Engineer: The target is an anti-sigma factor antagonist from Solirubrobacterales, possibly one domain of it.
Target sequence: MTIPSFRIRVVRNDEATHILPAGELDIATTPALEQAIETATSEPGASVVLDLRELTFMDSTGLRTLAQTNARAEADGFSLAIVRGPRQIERVLEISGLGALLPLVDASPDAESDGAPA
Starting design, a minibinder of 85 residues: MSEEEKRELMRLYKEAWRALIENEEFIKRFFSAGGEEFDEAVFFIEAIDTALYRFLNIEDEEVRRRIYRALRFFFLFLLRYLRRR

The predicted pose of the binder on its target:
């Protein structure tokens, strides 16, 4: 399997906007994620779920994006939850200390996927 | 300074990053192991990220070639060092 291009799925329902980045989160791809978050948080009373399960790589630029998003949630008052990613992503959050500060949640058993193509 | 060279450097950087975050002995040995030991590890990692990403924005081709060689050598050295475990 080759490294897939970075993708972001956005799934909206009455409860929250789910943002599901997939692939490698780095300086080239964080602007796309930041734009998706900005769009999702433009409405009053926004509720955002940032789902890290499809990420395969994250460096310090991804850490900054997550930290800044959390700070914005506290300042702007939108609701934020971050679904834990695979081991590599969890490790980055662990060594940075950021995982203790983020609103991390475990993967939901009722995940709403769109049946991404194989 | 071809697109192939940029891709190679980016691959080496990401391989080094993956190896570093999984090498707890390296992190503890080369960064502070006290209460805030991971803050120093994050600082070192950010310095590496910063150096790479500043390289991607350099327009002067001669400067870029020199930095490419230095970064490539550093990442190859780092990978060899980290993979000894």
């Amino acid at each position: 399997m080759t490294i897939p291009s970075f993708r972001i799925r956005v799934v909206r329902n009455d409860e929250a906007t789910h943002i599901l980045p997939a692939g490698e989160l780095d300086i080239a791809t964080t602007p796309a994620l930041e734009q998706a978050i900005e769009t999702a948080t433009s409405e009053p009373g926004a509720s955002v779920v940032l789902d890290l399960r499809e990420l395969t790589f994250m460096d310090s630029t991804g850490l900054r994006t997550l930290a800044q998003t959390n700070a914005r949630a506290e300042a702007d008052g939108f609701s934020l939850a971050i679904v834990r990613g695979p081991r590599q992503i969890e490790r980055v959050l662990e060594i940075s200390g950021l995982g203790a500060l983020l609103p991390l949640v475990d993967a939901s058993p009722d995940a709403e996927s769109d049946g991404a193509p194989a | 300074m071809s697109e192939e060279e940029k891709r190679e450097l980016m691959r080496l950087y990401k391989e080094a990053w993956r190896a570093l975050i999984e090498n707890e002995e390296f992190i503890k040995r080369f960064f502070s192991a006290g209460g805030e030991e991971f803050d120093e590890a994050v600082f070192f990692i950010e310095a590496i990220d910063t150096a790479l990403y500043r390289f991607l924005n350099i327009e002067d081709e001669e400067v870029r070639r020199r930095i490419y060689r230095a970064l490539r050598f550093f990442f190859l050295f780092l990978l060899r060092y980290l993979r000894r475990r």

Analyst: Every structure and outcome discussed here is computed by a structure prediction model, and none has been checked at the bench.

Engineer: In a hypothetical where the starting design, our first running best, acquires R18→I, F38→V, E46→Q and L56→K, which direction would binding move?

Analyst: Downward, most likely, and by a lot, so the running best stays. In it, the binder's R18, on helix 1, forms a salt bridge with the target's E24 and lies against F57 and Q88. F38, in a loop, touches I95, and L56, on helix 3, touches I27. E46 is only marginally in contact. The mutant has no reliable predicted pose. Isoleucine cannot replace R18's charge, which may contribute, but four mutations together leave the blame shared.

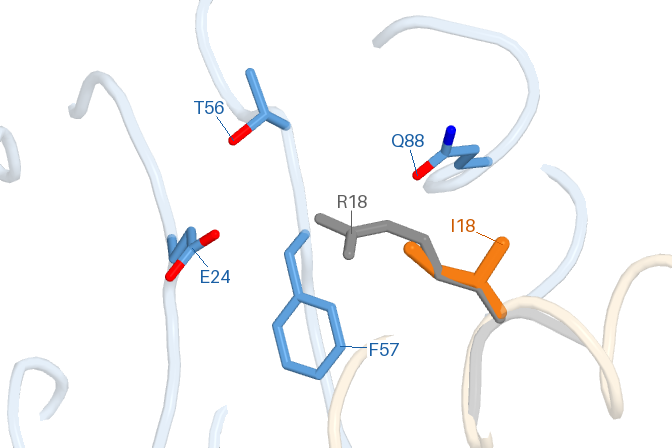
R18→I on the binder, old side chain gray and new one orange, with the target's E24, T56, F57 and Q88 in blue. Here and below, any dashes link polar atoms that lie close in one sampled model; the text goes by what most predictions agree on, which may be fewer bonds.

Engineer: Does W17→Q reduce binding to the target?

Analyst: Yes, it is predicted to reduce it, and the running best stays. W17 sits on helix 1, spread across the target's F57, M58, D59, S60 and V92, with its side chain hydrogen-bonded to the backbone of M58. The model gives no dependable pose for Q17. Glutamine is smaller, so it may give up some of that broad contact in this background.

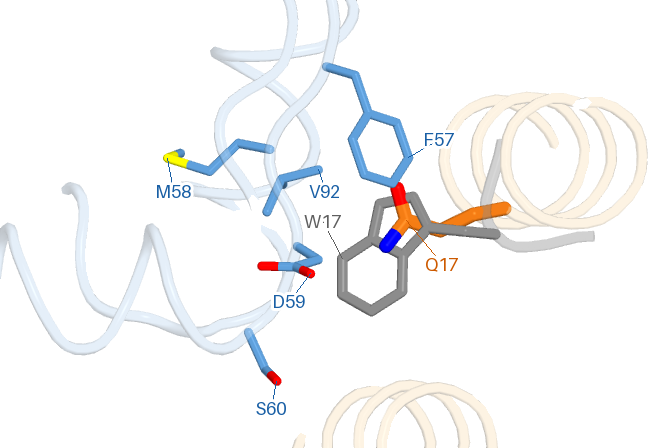
W17→Q on the binder, beside the target's F57, M58, D59, S60 and V92.

Engineer: How would you describe the impact of M10→F on binding?

Analyst: Negative, most likely, so this mutation is dropped too. M10 is on helix 1 and has no steady contact with the target. The mutant's pose is uncertain, and the contacts don't explain the loss.

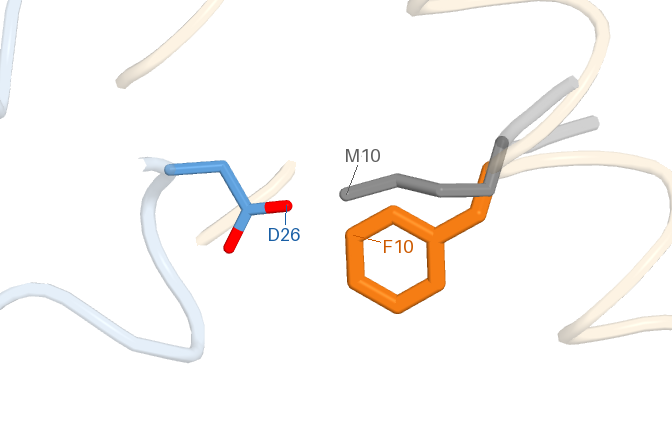
M10→F on the binder, with the target's D26.

Engineer: In a hypothetical where the running best acquires A19→E, which direction would binding move?

Analyst: Probably nowhere; it stays flat, and the running best is kept. Position 19 is on helix 1, but neither the alanine nor the glutamate has a steady target contact. With nothing close by, the added charge probably has little to act on.

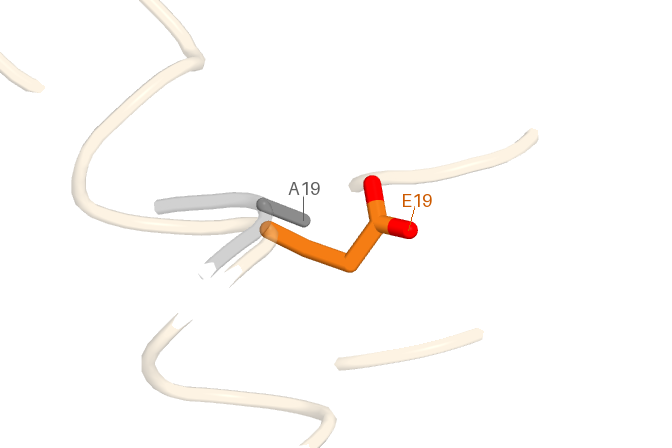
A19→E on the binder, with no target residue close enough to be drawn.

Engineer: Does the combination M10→Y, F38→V, D39→N and D49→H reduce binding?

Analyst: Yes, it is expected to reduce it, and the running best stands. D49, on helix 3, has the most to lose: its side chain hydrogen-bonds to S60 on the target, at both side chain and backbone, despite the like charge of D59 nearby. F38 touches I95, while M10 and D39 have no steady contact. The mutant's pose is unreliable. Losing the aspartate may hurt, but the set doesn't isolate it.

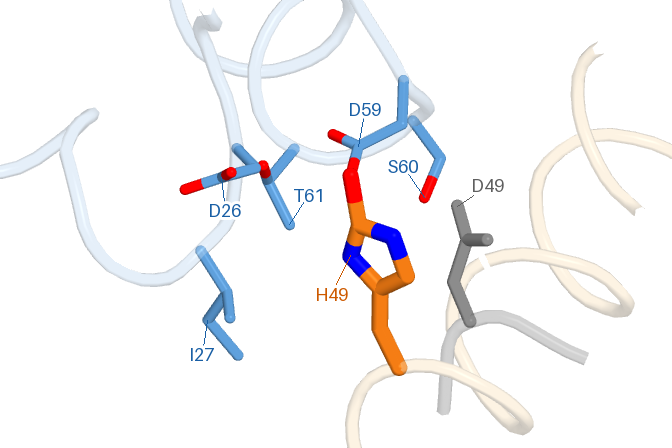
D49→H on the binder, with the target's D26, I27, D59, S60 and T61.

Engineer: How would you describe the impact of K14→V, W17→E, E46→Q and Y53→L together?

Analyst: Strongly negative, most likely, and the running best doesn't change. K14, on helix 1, forms salt bridges with the target's E24 and D26 and also lies against F57. W17 covers the F57 to S60 stretch and V92, Y53 on helix 3 touches I27, and E46 has only slight contact. No trustworthy pose emerges. Valine removes a positive charge from an acidic patch, a plausible part of the loss, though the four can't be separated.

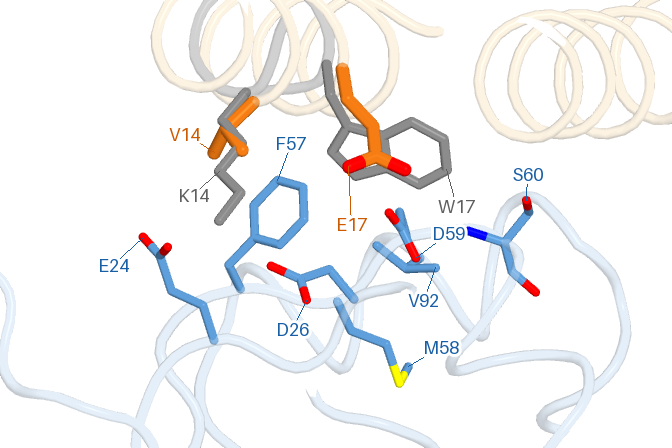
K14→V and W17→E laid onto the earlier design's pose, with the target's E24, D26, F57, M58, D59, S60 and V92.

Engineer: In a hypothetical where the running best acquires D39→S, V42→F, I45→L and I67→K, which direction would binding move?

Analyst: Upward, most likely, and this mutant becomes the new running best. In the loop, S39 gains hydrogen bonds from its side chain to the backbone of the target's I95 and S96, plus a backbone-to-backbone bond with S96. On helix 3, V42 touched only S96, whereas F42 reaches S60, L63, R64 and S96. L45 stays at the edge of I95, and K67, on helix 4, has no steady contact. The larger aromatic at 42 probably fills more space, but the gain belongs to the set.

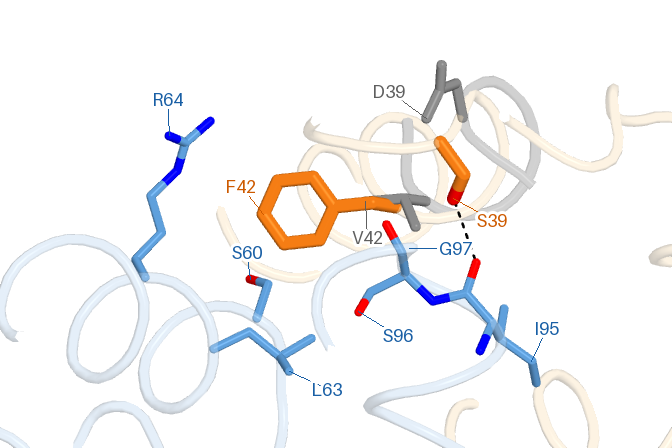
D39→S and V42→F on the binder, with the target's S60, L63, R64, I95, S96 and G97.

Engineer: Does adding W17→K, E24→D, E37→G and F44→Y reduce binding?

Analyst: Yes, it is predicted to reduce it, so the running best stays. W17 now touches F57, M58 and D59; K17 keeps only F57. D24, on helix 2, preserves the salt bridge with the target's R91. G37 loses a faint contact with S96, and position 44 has no steady contact either way. S39 also loses its hydrogen bond to the S96 backbone. The shrunken contact at 17 may matter, but the mutations came together.

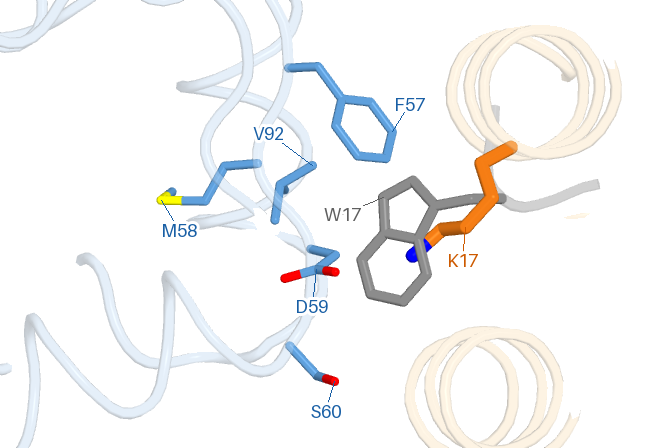
W17→K on the binder, with the target's F57, M58, D59, S60 and V92.

Engineer: How would you describe the impact of Y81→E on binding?

Analyst: Negligible, most likely, and the running best is kept. Position 81 is on helix 4, without steady target contact before or after. Elsewhere, the model adds a salt bridge from E22 to the target's R87 and a hydrogen bond from Y53 to D59, yet the predicted outcome doesn't move.

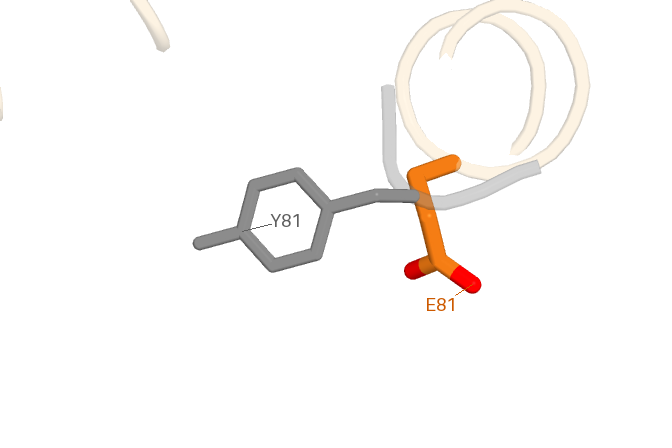
Y81→E on the binder, with no target residue close enough to be drawn.

Engineer: In a hypothetical where the running best acquires K14→R, which direction would binding move?

Analyst: Probably nowhere; it is expected to hold level, and the running best stays. R14 keeps everything K14 had: salt bridges with the target's E24 and D26, and contact with E24 and F57. Nearby, R18 trades its salt bridge with E24 for a hydrogen bond to Q88. Both side chains at 14 are positive, which probably explains the tie.

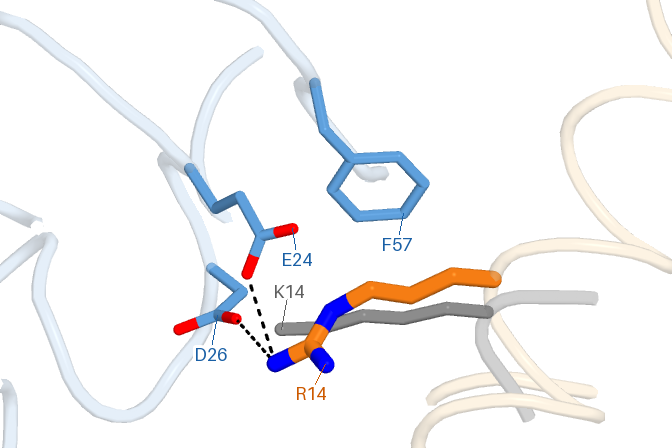
K14→R on the binder, with the target's E24, D26 and F57.

Engineer: Does the set W17→D, F38→K, F42→V and F43→D reduce binding?

Analyst: Yes, and the predicted drop is large, so the running best stands. Three of these aromatics touch the target clearly: W17 at F57, M58 and D59, F38 at A67 and L98, and F42 at S60, L63, R64 and S96. F43 is marginal. The mutant has no pose to rely on. Trading large aromatics for small or charged side chains likely costs contact, though no single swap can be blamed.

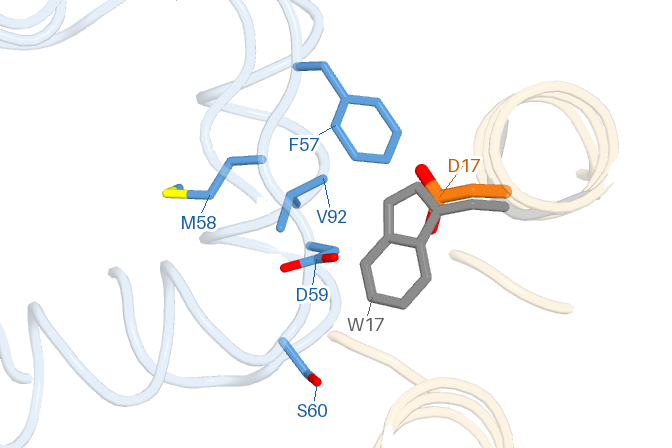
W17→D laid onto the earlier design's pose, with the target's F57, M58, D59, S60 and V92.

Engineer: How would you describe the impact of R54→E on binding?

Analyst: Positive, most likely, and the mutant becomes the new running best. Position 54 is on helix 3, and neither the arginine nor the glutamate has a steady target contact. The contacts don't explain the gain.

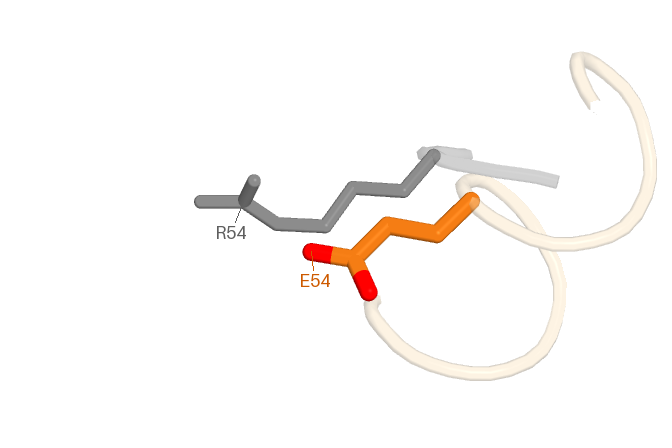
R54→E on the binder, with no target residue close enough to be drawn.

Engineer: In a hypothetical where the running best acquires R64→K, on the binder's own R64 rather than the target's, which direction would binding move?

Analyst: Probably nowhere; predicted binding is about the same, and the running best stays. This residue is on helix 4, with no steady target contact in either form. The swap also keeps the positive charge, so little changes.

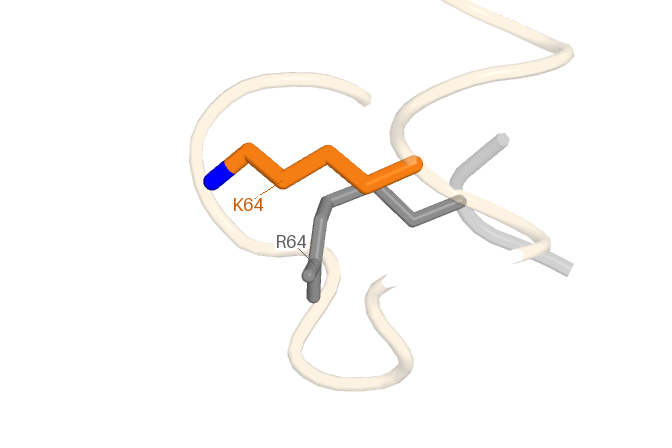
R64→K on the binder, with no target residue close enough to be drawn.

Engineer: Does the combination R18→I, E36→D, E46→R and D49→I reduce binding?

Analyst: Yes, by a large predicted margin, and the running best is unchanged. E46 now forms a salt bridge with the target's R64 and touches S60, D49 hydrogen-bonds to S60, and R18 pairs with E24 and touches F57. E36 only grazes L101. The mutant's pose can't be trusted. R46 would set positive against positive at the target's R64, a likely handicap, but one of several changes.

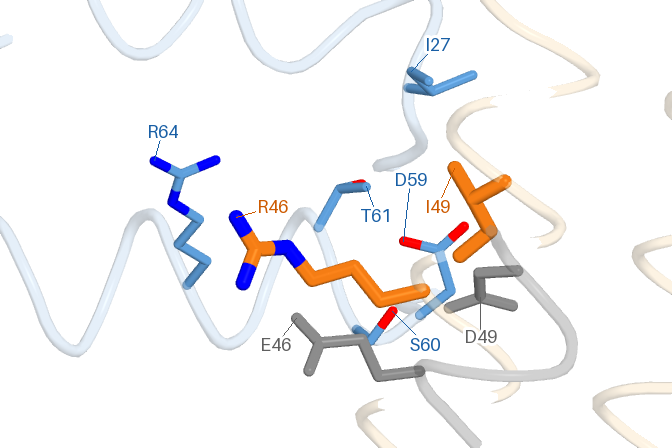
E46→R and D49→I on the binder, with the target's I27, D59, S60, T61 and R64.

Engineer: How would you describe the impact of K14→R, E24→H, F42→Q and E46→F together?

Analyst: Strongly negative, most likely, so none is carried forward. F42 holds the target's S60, L63, R64 and S96, E46 has its salt bridge with R64, and E24 is only lightly in contact with R91. Again the pose is unreliable. K14→R alone was flat on the previous running best, so suspicion falls on the other three, without singling one out.

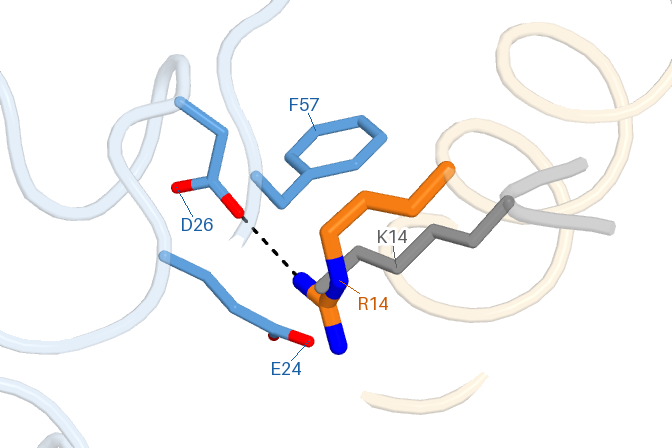
K14→R on the binder, with the target's E24, D26 and F57.

Engineer: In a hypothetical where the running best acquires Y53→Q, which direction would binding move?

Analyst: Downward, most likely, and far; the running best stays. Y53 touches the target's I27 and T61 and hydrogen-bonds to D59. Q53 retains only I27. Here one mutation carries the whole loss, and the likely reason is that glutamine lacks tyrosine's large aromatic ring.

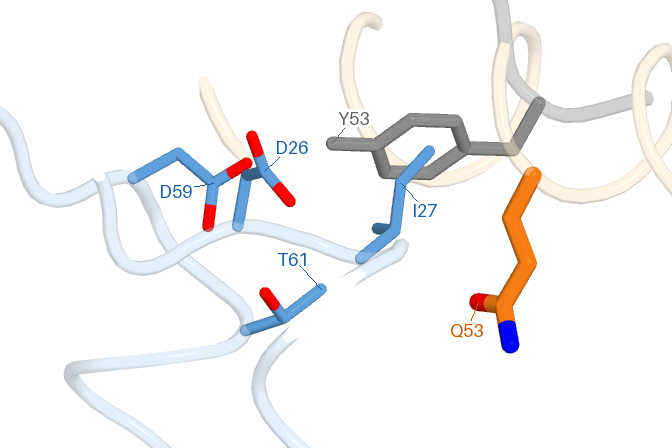
Y53→Q on the binder, with the target's D26, I27, D59 and T61.

Engineer: Does W17→Q, now placed on the current running best, reduce binding?

Analyst: No, it is predicted to increase it, by a large margin, and the mutant becomes the new running best. W17 touches F57, M58, D59, S60 and V92. Q17 keeps only F57 but hydrogen-bonds through its side chain to the backbone of M58. Around it, R18 and I21 gain contact with Q88 and F38 with R64, while Y13 loses its hydrogen bond to D59. Glutamine's polar group may suit that backbone, but the same swap lost on the starting design, so the benefit seems to depend on the surrounding mutations. The contacts don't show how.

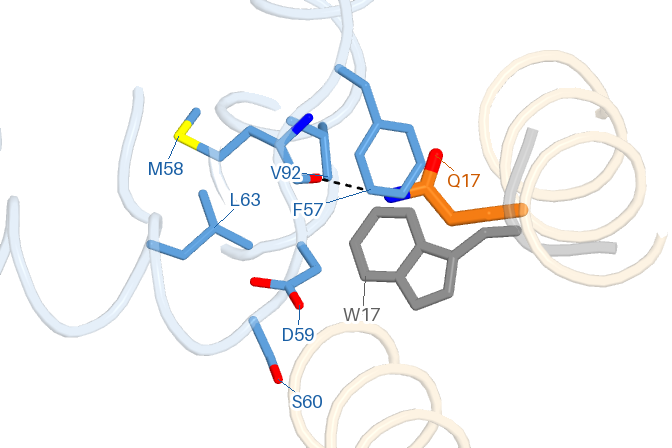
W17→Q on the binder, with the target's F57, M58, D59, S60, L63 and V92.

Engineer: Which design is the overall best, and what does it carry?

Analyst: This last mutant, predicted to be far better than the start. It carries W17→Q, D39→S, V42→F, I45→L, R54→E and I67→K.
Final design: MSEEEKRELMRLYKEAQRALIENEEFIKRFFSAGGEEFSEAFFFLEAIDTALYEFLNIEDEEVRRRKYRALRFFFLFLLRYLRRR

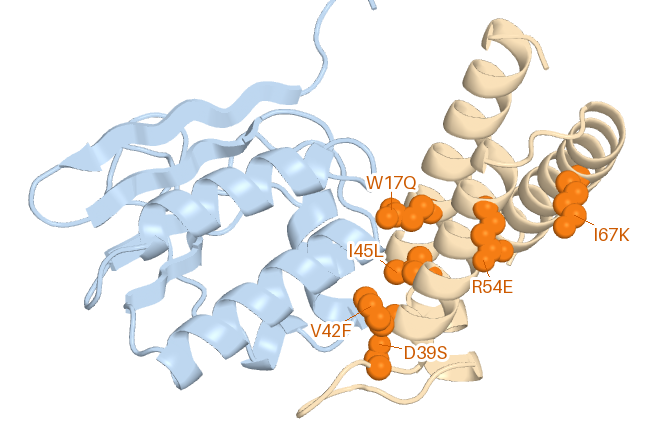
The whole final complex, target pale blue and binder pale orange, with the side chains that differ from the start as orange spheres.

Engineer: So what does this target want from a binder?

Analyst: The predictions favor matching charge on helices 1 and 2. Position 14 wants a positive side chain facing the target's E24, and lysine and arginine do equally well. E22 and E24 suit R87 and R91. R18 is worth keeping near Q88, since both sets containing R18→I fall far.

On helix 3, Y53 has the clearest support, because replacing it alone is costly. D49 bonds to S60 and E46 pairs with the target's R64; mutants that change them lose, though always in company. F42 fills the area around L63 and S96, and F38 covers A67 and L98. Smaller or polar replacements at these two appear only in losing sets. A small polar residue such as S39 suits the exposed backbone at I95 and S96.

Position 17 depends on context: glutamine is favored in the final background but not in the starting one, and charged residues there appear only in losing sets. Away from the target, 19, 64 and 81 tolerate the changes tried, but distance is no guarantee: M10→F hurts and R54→E helps. The things to avoid are stripping charge from the salt bridges, shrinking the aromatics on helix 3, and assuming a swap that fails in one background must fail in another.